# A helical minibinder for a bacterial four-helix bundle

The target is a bacterial four-helix bundle protein, possibly one domain of a longer chain. Its site is a helical surface where aromatic and aliphatic side chains lie among charged ones.

Target sequence: MKFEDLDVWKRSARLSADIYKALINLKDYGFKDQITRSGLSIPSNIAEGMERESPKECINFLSYAKGSCGELRTQVYIGMDIGYINEQSGKLWINETREISAMLVGLEPISVGHVHMVRALPTGLLGHV

The starting binder, 63 residues long: MTLDEVIARMARNPDDVSDDDIDAFVREAKKEGNFAKALARLRRRAKLSEKSEHRILEAYFSS

Here is the predicted structure of the unmutated complex.
């Protein structure tokens, strides 16, 4: 795990907190519960992956985090359509989910590595990715 | 108090986590330099509510 892995956690945790705060007064508790759960799942699964020593287990949790990004993005689009989420916030959050998902995709090939290919290998990932 | 001791204390009463426990967790987890890892360790030992987890994130970003 690299320092950039901490950055993706921090960004996803911020996104989760921002959505929770923005919808704190929403009375549609079903929608609020679903979207805040999806938001929280992203940083939670990243953190779980970072705790694992096994690359394969780490990849599984990063994959779960990516799934949560897609789920959250869908819920934000729906929230915008039905008037629960304003357009400015919705666009910012959607863009953030895309960036976080891209960061997670970039991590998966590295975590599968059977070696420290990242340090001395042709695609060395320590400090590069 | 060590991070593991704070985690153990929070895990004993996950439904009634105090603000003092949350502040101690955030403080000790920041000392280790990897808050995400510390939070994962807490989640393995305690089934915290969504509300409590958001309280922890709020404390982290506010401190």
């Amino acid at each position: 795990m690299k320092f950039e892995d901490l950055d993706v956690w921090k960004r996803s945790a911020r996104l989760s907190a921002d959505i929770y705060k923005a919808l704190i007064n929403l009375k549609d508790y079903g929608f609020k519960d679903q979207i805040t759960r999806s938001g929280l799942s992203i940083p939670s699964n990243i953190a779980e992956g970072m705790e694992r020593e096994s690359p394969k287990e780490c990849i599984n949790f990063l994959s779960y985090a990516k799934g949560s990004c897609g789920e959250l993005r869908t819920q934000v689009y729906i929230g915008m359509d039905i008037g629960y989420i304003n357009e400015q916030s919705g666009k910012l959050w959607i863009n953030e989910t895309r960036e976080i998902s891209a960061m997670l995709v970039g991590l998966e090939p590295i975590s599968v590595g059977h070696v420290h290919m990242v340090r001395a290998l042709p695609t060395g990932l320590l400090g590069h990715v | 108090m060590t991070l593991d001791e704070v985690i153990a204390r929070m895990a004993r009463n996950p439904d009634d986590v105090s603000d003092d426990d949350i502040d101690a967790f955030v403080r000790e987890a920041k000392k280790e330099g990897n808050f995400a890892k510390a939070l994962a360790r807490l989640r393995r030992r305690a089934k915290l509510s969504e509300k409590s987890e958001h309280r922890i994130l709020e404390a982290y970003f506010s401190s």

The binder meets the site mainly through its third and fourth helices. Every structure and outcome here comes from computation, not measurement. Each candidate is built from, and compared with, the best design so far, called the parent sequence. Changes are always in the binder.

## The surface around target W9

What happens with A to W at position 36 and R to Y at position 43? In helix 3, A36 rests against target W9 and M50, while R43 hydrogen-bonds to target S44. The candidate underperforms in silico. No reliable bound structure emerges; tryptophan may crowd a spot that alanine fits.

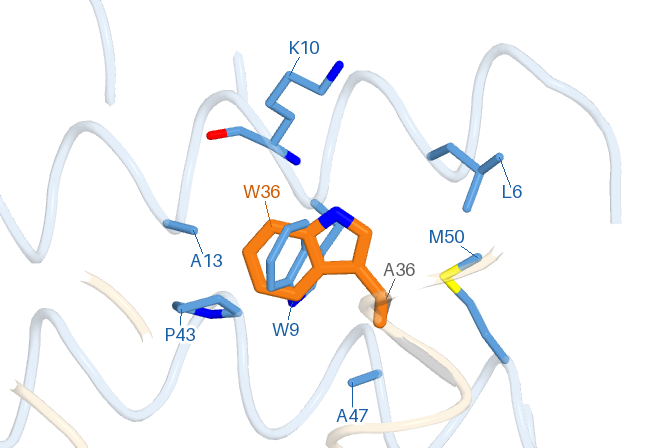
A to W at position 36, overlaid on the parent's pose near target W9, A47 and M50, with the old side chain gray, the new orange and target residues blue. Only one of the repeated predictions is pictured each time, with dashes for its possible hydrogen bonds; a bond that most other predictions lack is treated as absent in the text.

How about A to G at position 36, with F to N at position 61? A36 touches target W9 and M50, and F61, in helix 4, covers target A13 and R14. The pair is predicted to impair binding. Placement is again uncertain, perhaps because both changes remove nonpolar surface.

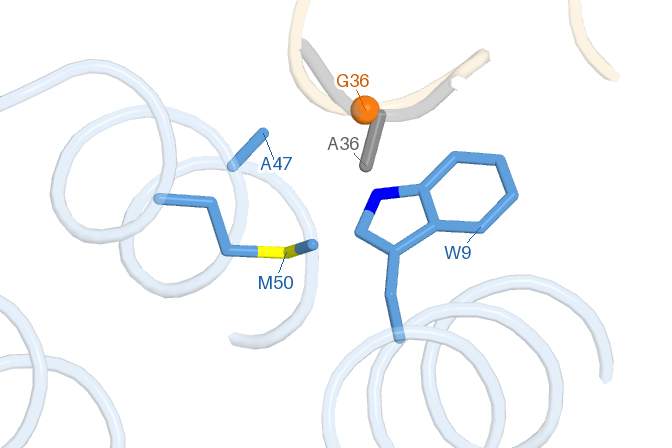
A to G at position 36, overlaid on the parent's pose beside target W9, A47 and M50.

Can the binder take F to M at position 35 and H to K at position 54? F35 lies against target W9; H54 hydrogen-bonds to target S16 and touches Y20 and L40. This candidate is expected to be a weaker binder. It has no dependable pose, and flexible chains may substitute poorly for these rings.

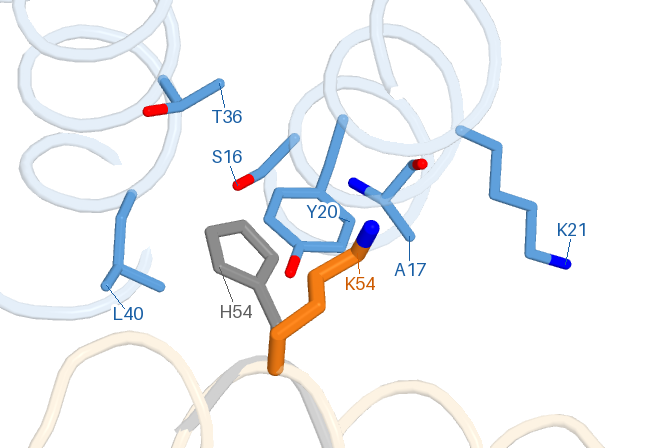
H to K at position 54, overlaid on the parent's pose near target S16, Y20 and L40.

## Helix 4 and target T36, L40 and K21

What follows from E to I at position 50 and F to L at position 61? E50 hydrogen-bonds to the backbone of target R37 and touches R37 and L40; F61 covers target A13 and R14. The candidate outperforms in silico and becomes the parent sequence. I50 meets target T36 and R37, and L61 meets R14. Isoleucine may be easier to bury than a carboxylate, though either change could be responsible.

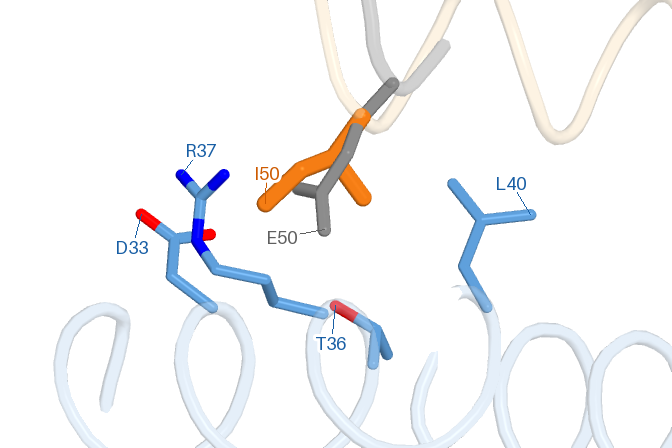
E to I at position 50, with target T36, R37 and L40.

Do F to L at position 35 and E to N at position 53 help? The old residues touch target W9 and L40, respectively. Together the changes are predicted to impair binding. Both contacts persist, and binder L39 also reaches W9, so the contacts offer no clear explanation.

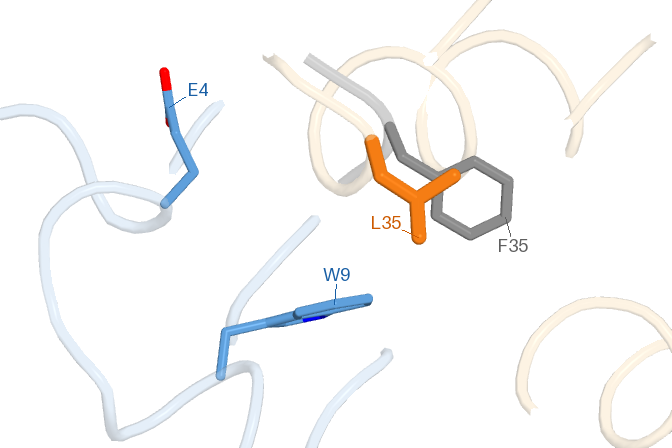
F to L at position 35, beside target E4 and W9.

And N to S at position 34, with I to T at position 50? N34, in a loop, grazes target E4 and M50, while I50 sits against target T36 and R37. Predicted binding is essentially unchanged, and the parent stays. S34 makes no lasting contact, and T50 touches target T36 and L40. Threonine's branched shape may stand in for isoleucine's.

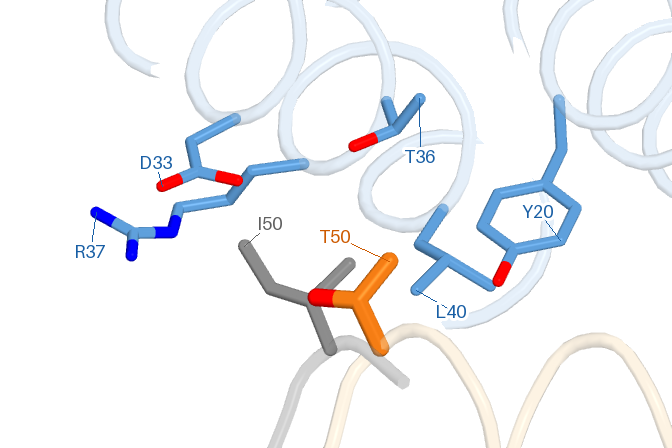
I to T at position 50, near target T36, R37 and L40.

What comes of E to Q at position 53 and E to I at position 58? E53 touches target L40, and E58 forms a salt bridge with target K21. The candidate is expected to be a much stronger binder, and both changes carry forward. Q53 keeps the L40 contact, while I58 lies against target Y20 and K21. Exposed salt bridges often contribute little, so nonpolar contact may serve better, as may a neutral neighbour for L40.

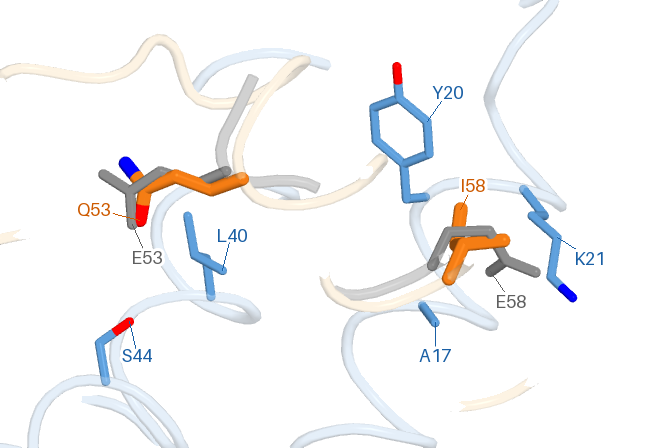
E to I at position 58 and E to Q at position 53, with target Y20, K21 and L40.

## Both helices along the site

How does the binder respond to A to P at position 36 and K to E at position 51? A36 touches target W9 and M50; K51 only brushes target Y20. This pair is predicted to improve binding and enters the parent sequence. P36 keeps the W9 contact and E51 remains peripheral, while binder A40, R43 and R44 lose packing against target A47, S44 and E48. Proline may steady the start of helix 3, but the contacts do not explain the gain.

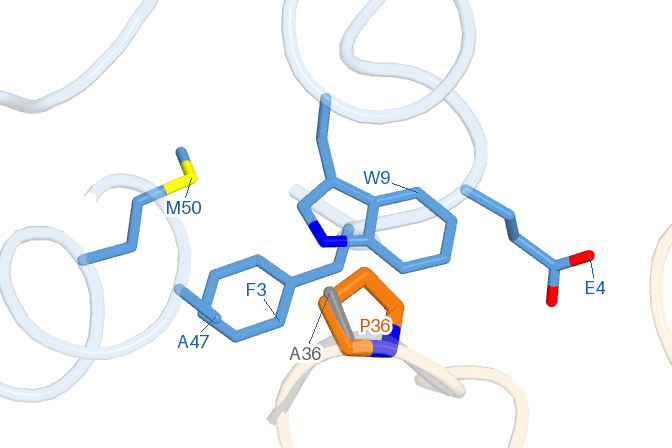
A to P at position 36, near target W9, A47 and M50.

What of I to Y at position 50 and E to M at position 51? I50 contacts target T36 and R37, and E51 skims target Y20. The candidate underperforms badly in silico. Y50 trades T36 for target L40, and M51 still hardly reaches Y20. The ring may be too large here.

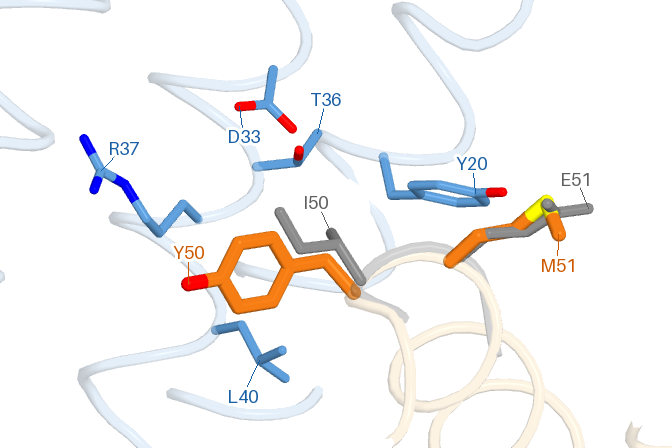
I to Y at position 50 and E to M at position 51, with target Y20, T36, R37 and L40.

Where do P to A at position 36 and I to R at position 58 lead? In this parent, P36 touches target W9 and I58 touches target K21. A much weaker binder is expected. A36 meets target W9 and A47, and binder H54 gains a hydrogen bond to the backbone of target S16. R58, however, brings positive charge close to K21, and repulsion is a plausible cause.

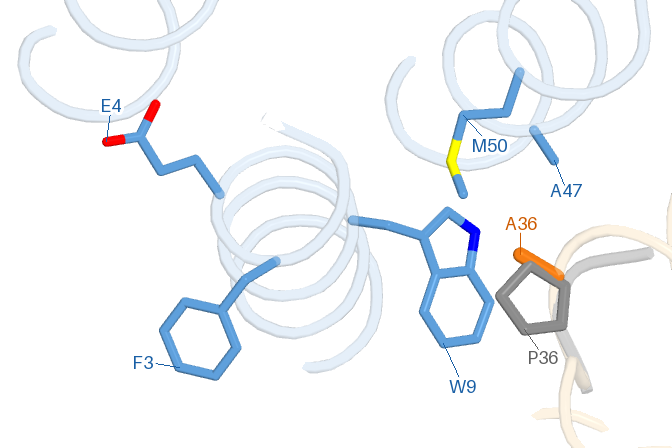
P to A at position 36, beside target W9 and A47.

Does it matter if we make E to K at position 51 and L to M at position 61? E51 brushes target Y20, and L61 now covers target A13 and R14. The changes are predicted to impair binding. Both new residues keep the old contacts, leaving the cause unclear.

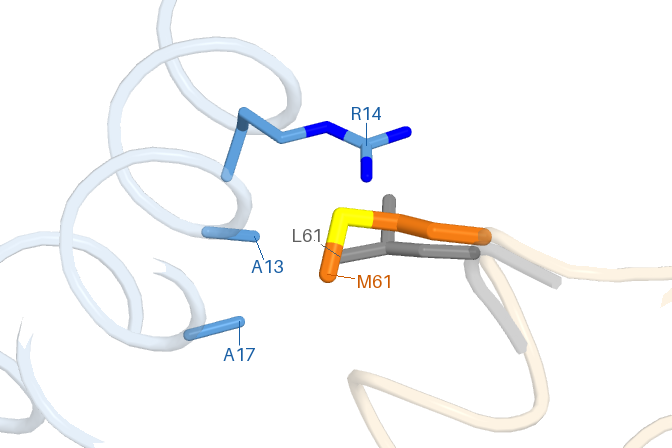
L to M at position 61, with target A13, R14 and A17.

What about P to E at position 36 and L to E at position 61? These positions rest on target W9 and on target A13 and R14, respectively. In silico, the candidate underperforms by a wide margin. No trustworthy pose appears. Burying charge against W9 or A13 probably costs more than pairing with R14 could repay.

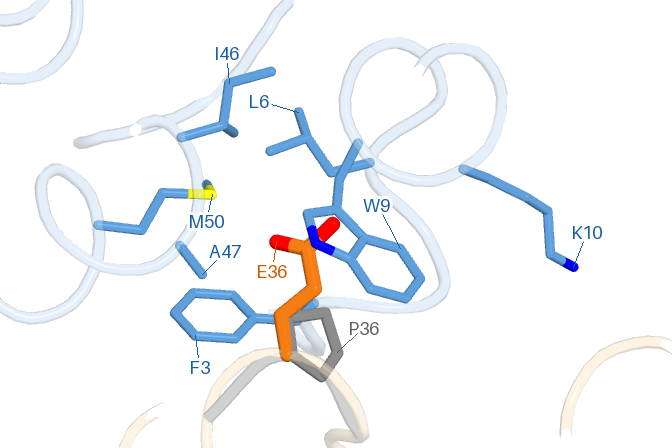
P to E at position 36, overlaid on the parent's pose near target W9, K10 and M50.

How do F to W at position 35 and I to S at position 50 fare? F35 touches target W9, and I50 touches target T36 and R37. They are predicted to impair binding severely. W35 adds target F3, while S50 swaps its packing for a hydrogen bond to T36. Helix 3 gains contacts, but binder R44 nears the like-charged target R52. That repulsion or the lost packing could contribute.

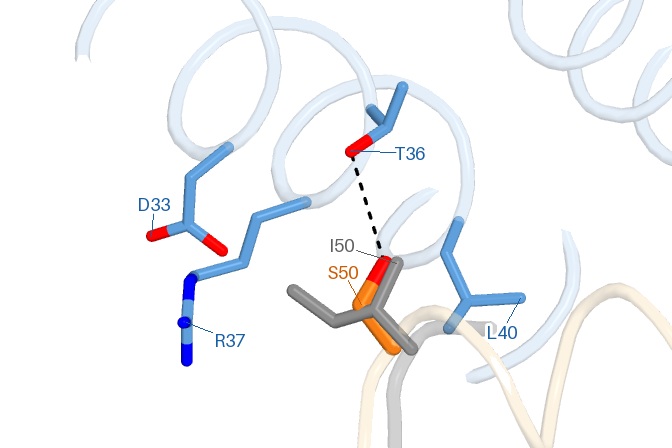
I to S at position 50, near target T36 and R37.

What happens with I to N at position 50 and Q to E at position 53? I50 lies on target T36 and R37, and Q53 on target L40. The candidate is expected to be a weaker binder. N50 touches and hydrogen-bonds to T36 but loses R37, and E53 still meets L40. The hydrogen bond may not offset the added polarity.

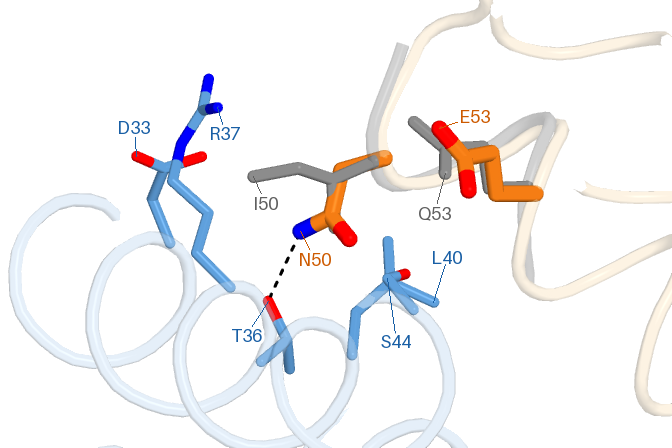
I to N at position 50 and Q to E at position 53, with target T36, R37 and L40.

And P to S at position 36, with R to Q at position 43? P36 touches target W9, while R43 now only grazes target S44 and E48. This candidate underperforms in silico. S36 retains W9, and Q43 hydrogen-bonds to S44. Losing proline's rigid, nonpolar ring may outweigh that bond.

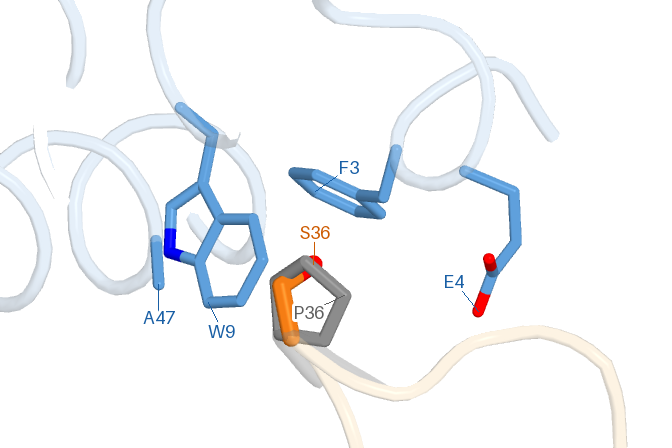
P to S at position 36, beside target W9 and A47.

## The binder's end and target A13 and R14

What do Q to L at position 53 and L to N at position 61 do? Q53 touches target L40, and L61 covers target A13 and R14. Binding is predicted to be impaired. L53 keeps L40, but N61 loses A13, probably a poor partner for an amide. Binder A40 reaches target E51, and binder R44 approaches target R52.

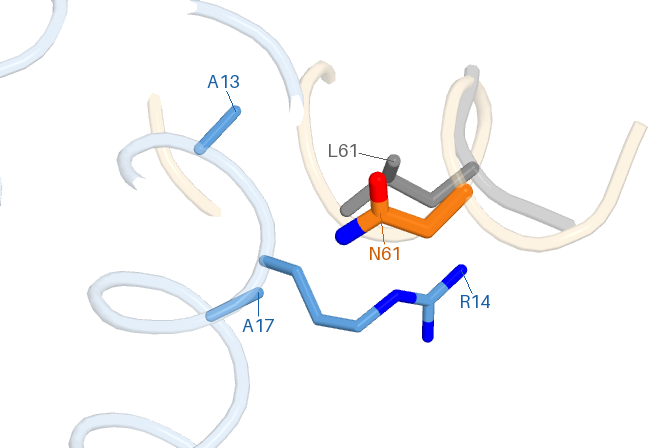
L to N at position 61, with target A13 and R14.

What if L to N at position 61 comes with G to S at position 33? L61 covers target A13 and R14, whereas G33, in a loop, has no stable target contact. The candidate is expected to be a weaker binder. S33 stays clear too, N61 again loses A13, and binder R44 again nears target R52, although binder A40 gains target A47. The repeated pattern suggests asparagine is the liability.

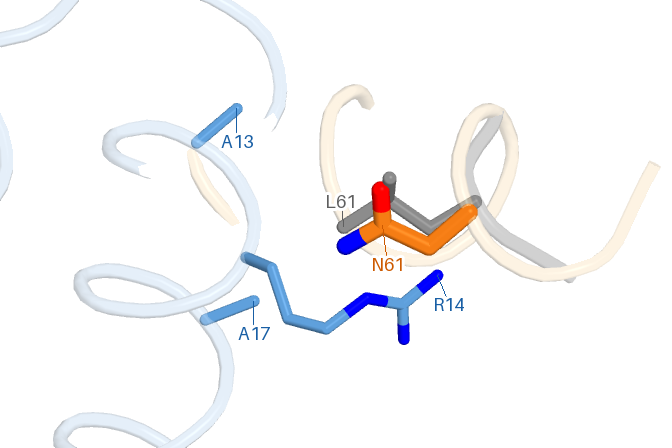
L to N at position 61, near target A13, R14 and A17.

## What the target wants

The best design carries P36, I50, E51, Q53, I58 and L61. It is expected to be a much stronger binder than the start, and its interface is predicted with confidence.

Its sequence: MTLDEVIARMARNPDDVSDDDIDAFVREAKKEGNFPKALARLRRRAKLSIESQHRILIAYLSS

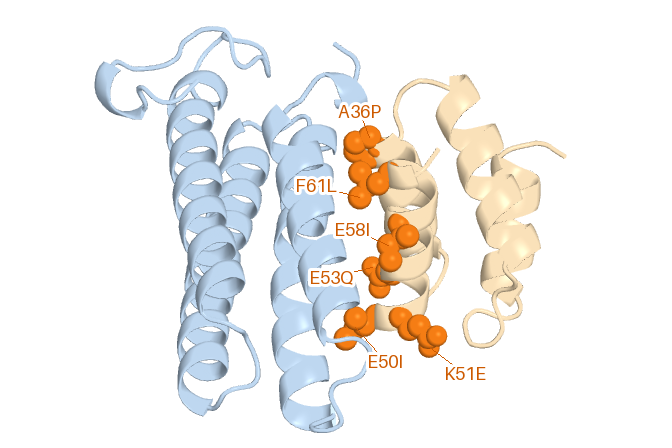
The final complex, with the target pale blue, the binder pale orange and side chains that differ from the start as orange spheres.

The predictions favor surrounding target W9 with binder F35, P36, L57 and Y60. Along helix 4, they favor a compact, branched residue at position 50 against target T36 and R37, glutamine at 53 beside target L40, isoleucine at 58 against target K21, and leucine at 61 over target A13 and R14. Binder H54 hydrogen-bonds to target S16 amid Y20, T36 and L40. In helix 3, binder K37 touches target E51, and binder R44 forms a salt bridge with target E48.

They disfavor tryptophan, glycine, serine or glutamate at position 36; tyrosine, serine or asparagine at 50; positive charge at 58; and polar residues at 61. Because changes come in pairs, each preference is an inference, but well-fitted nonpolar contact generally fares better in these models than an added hydrogen bond.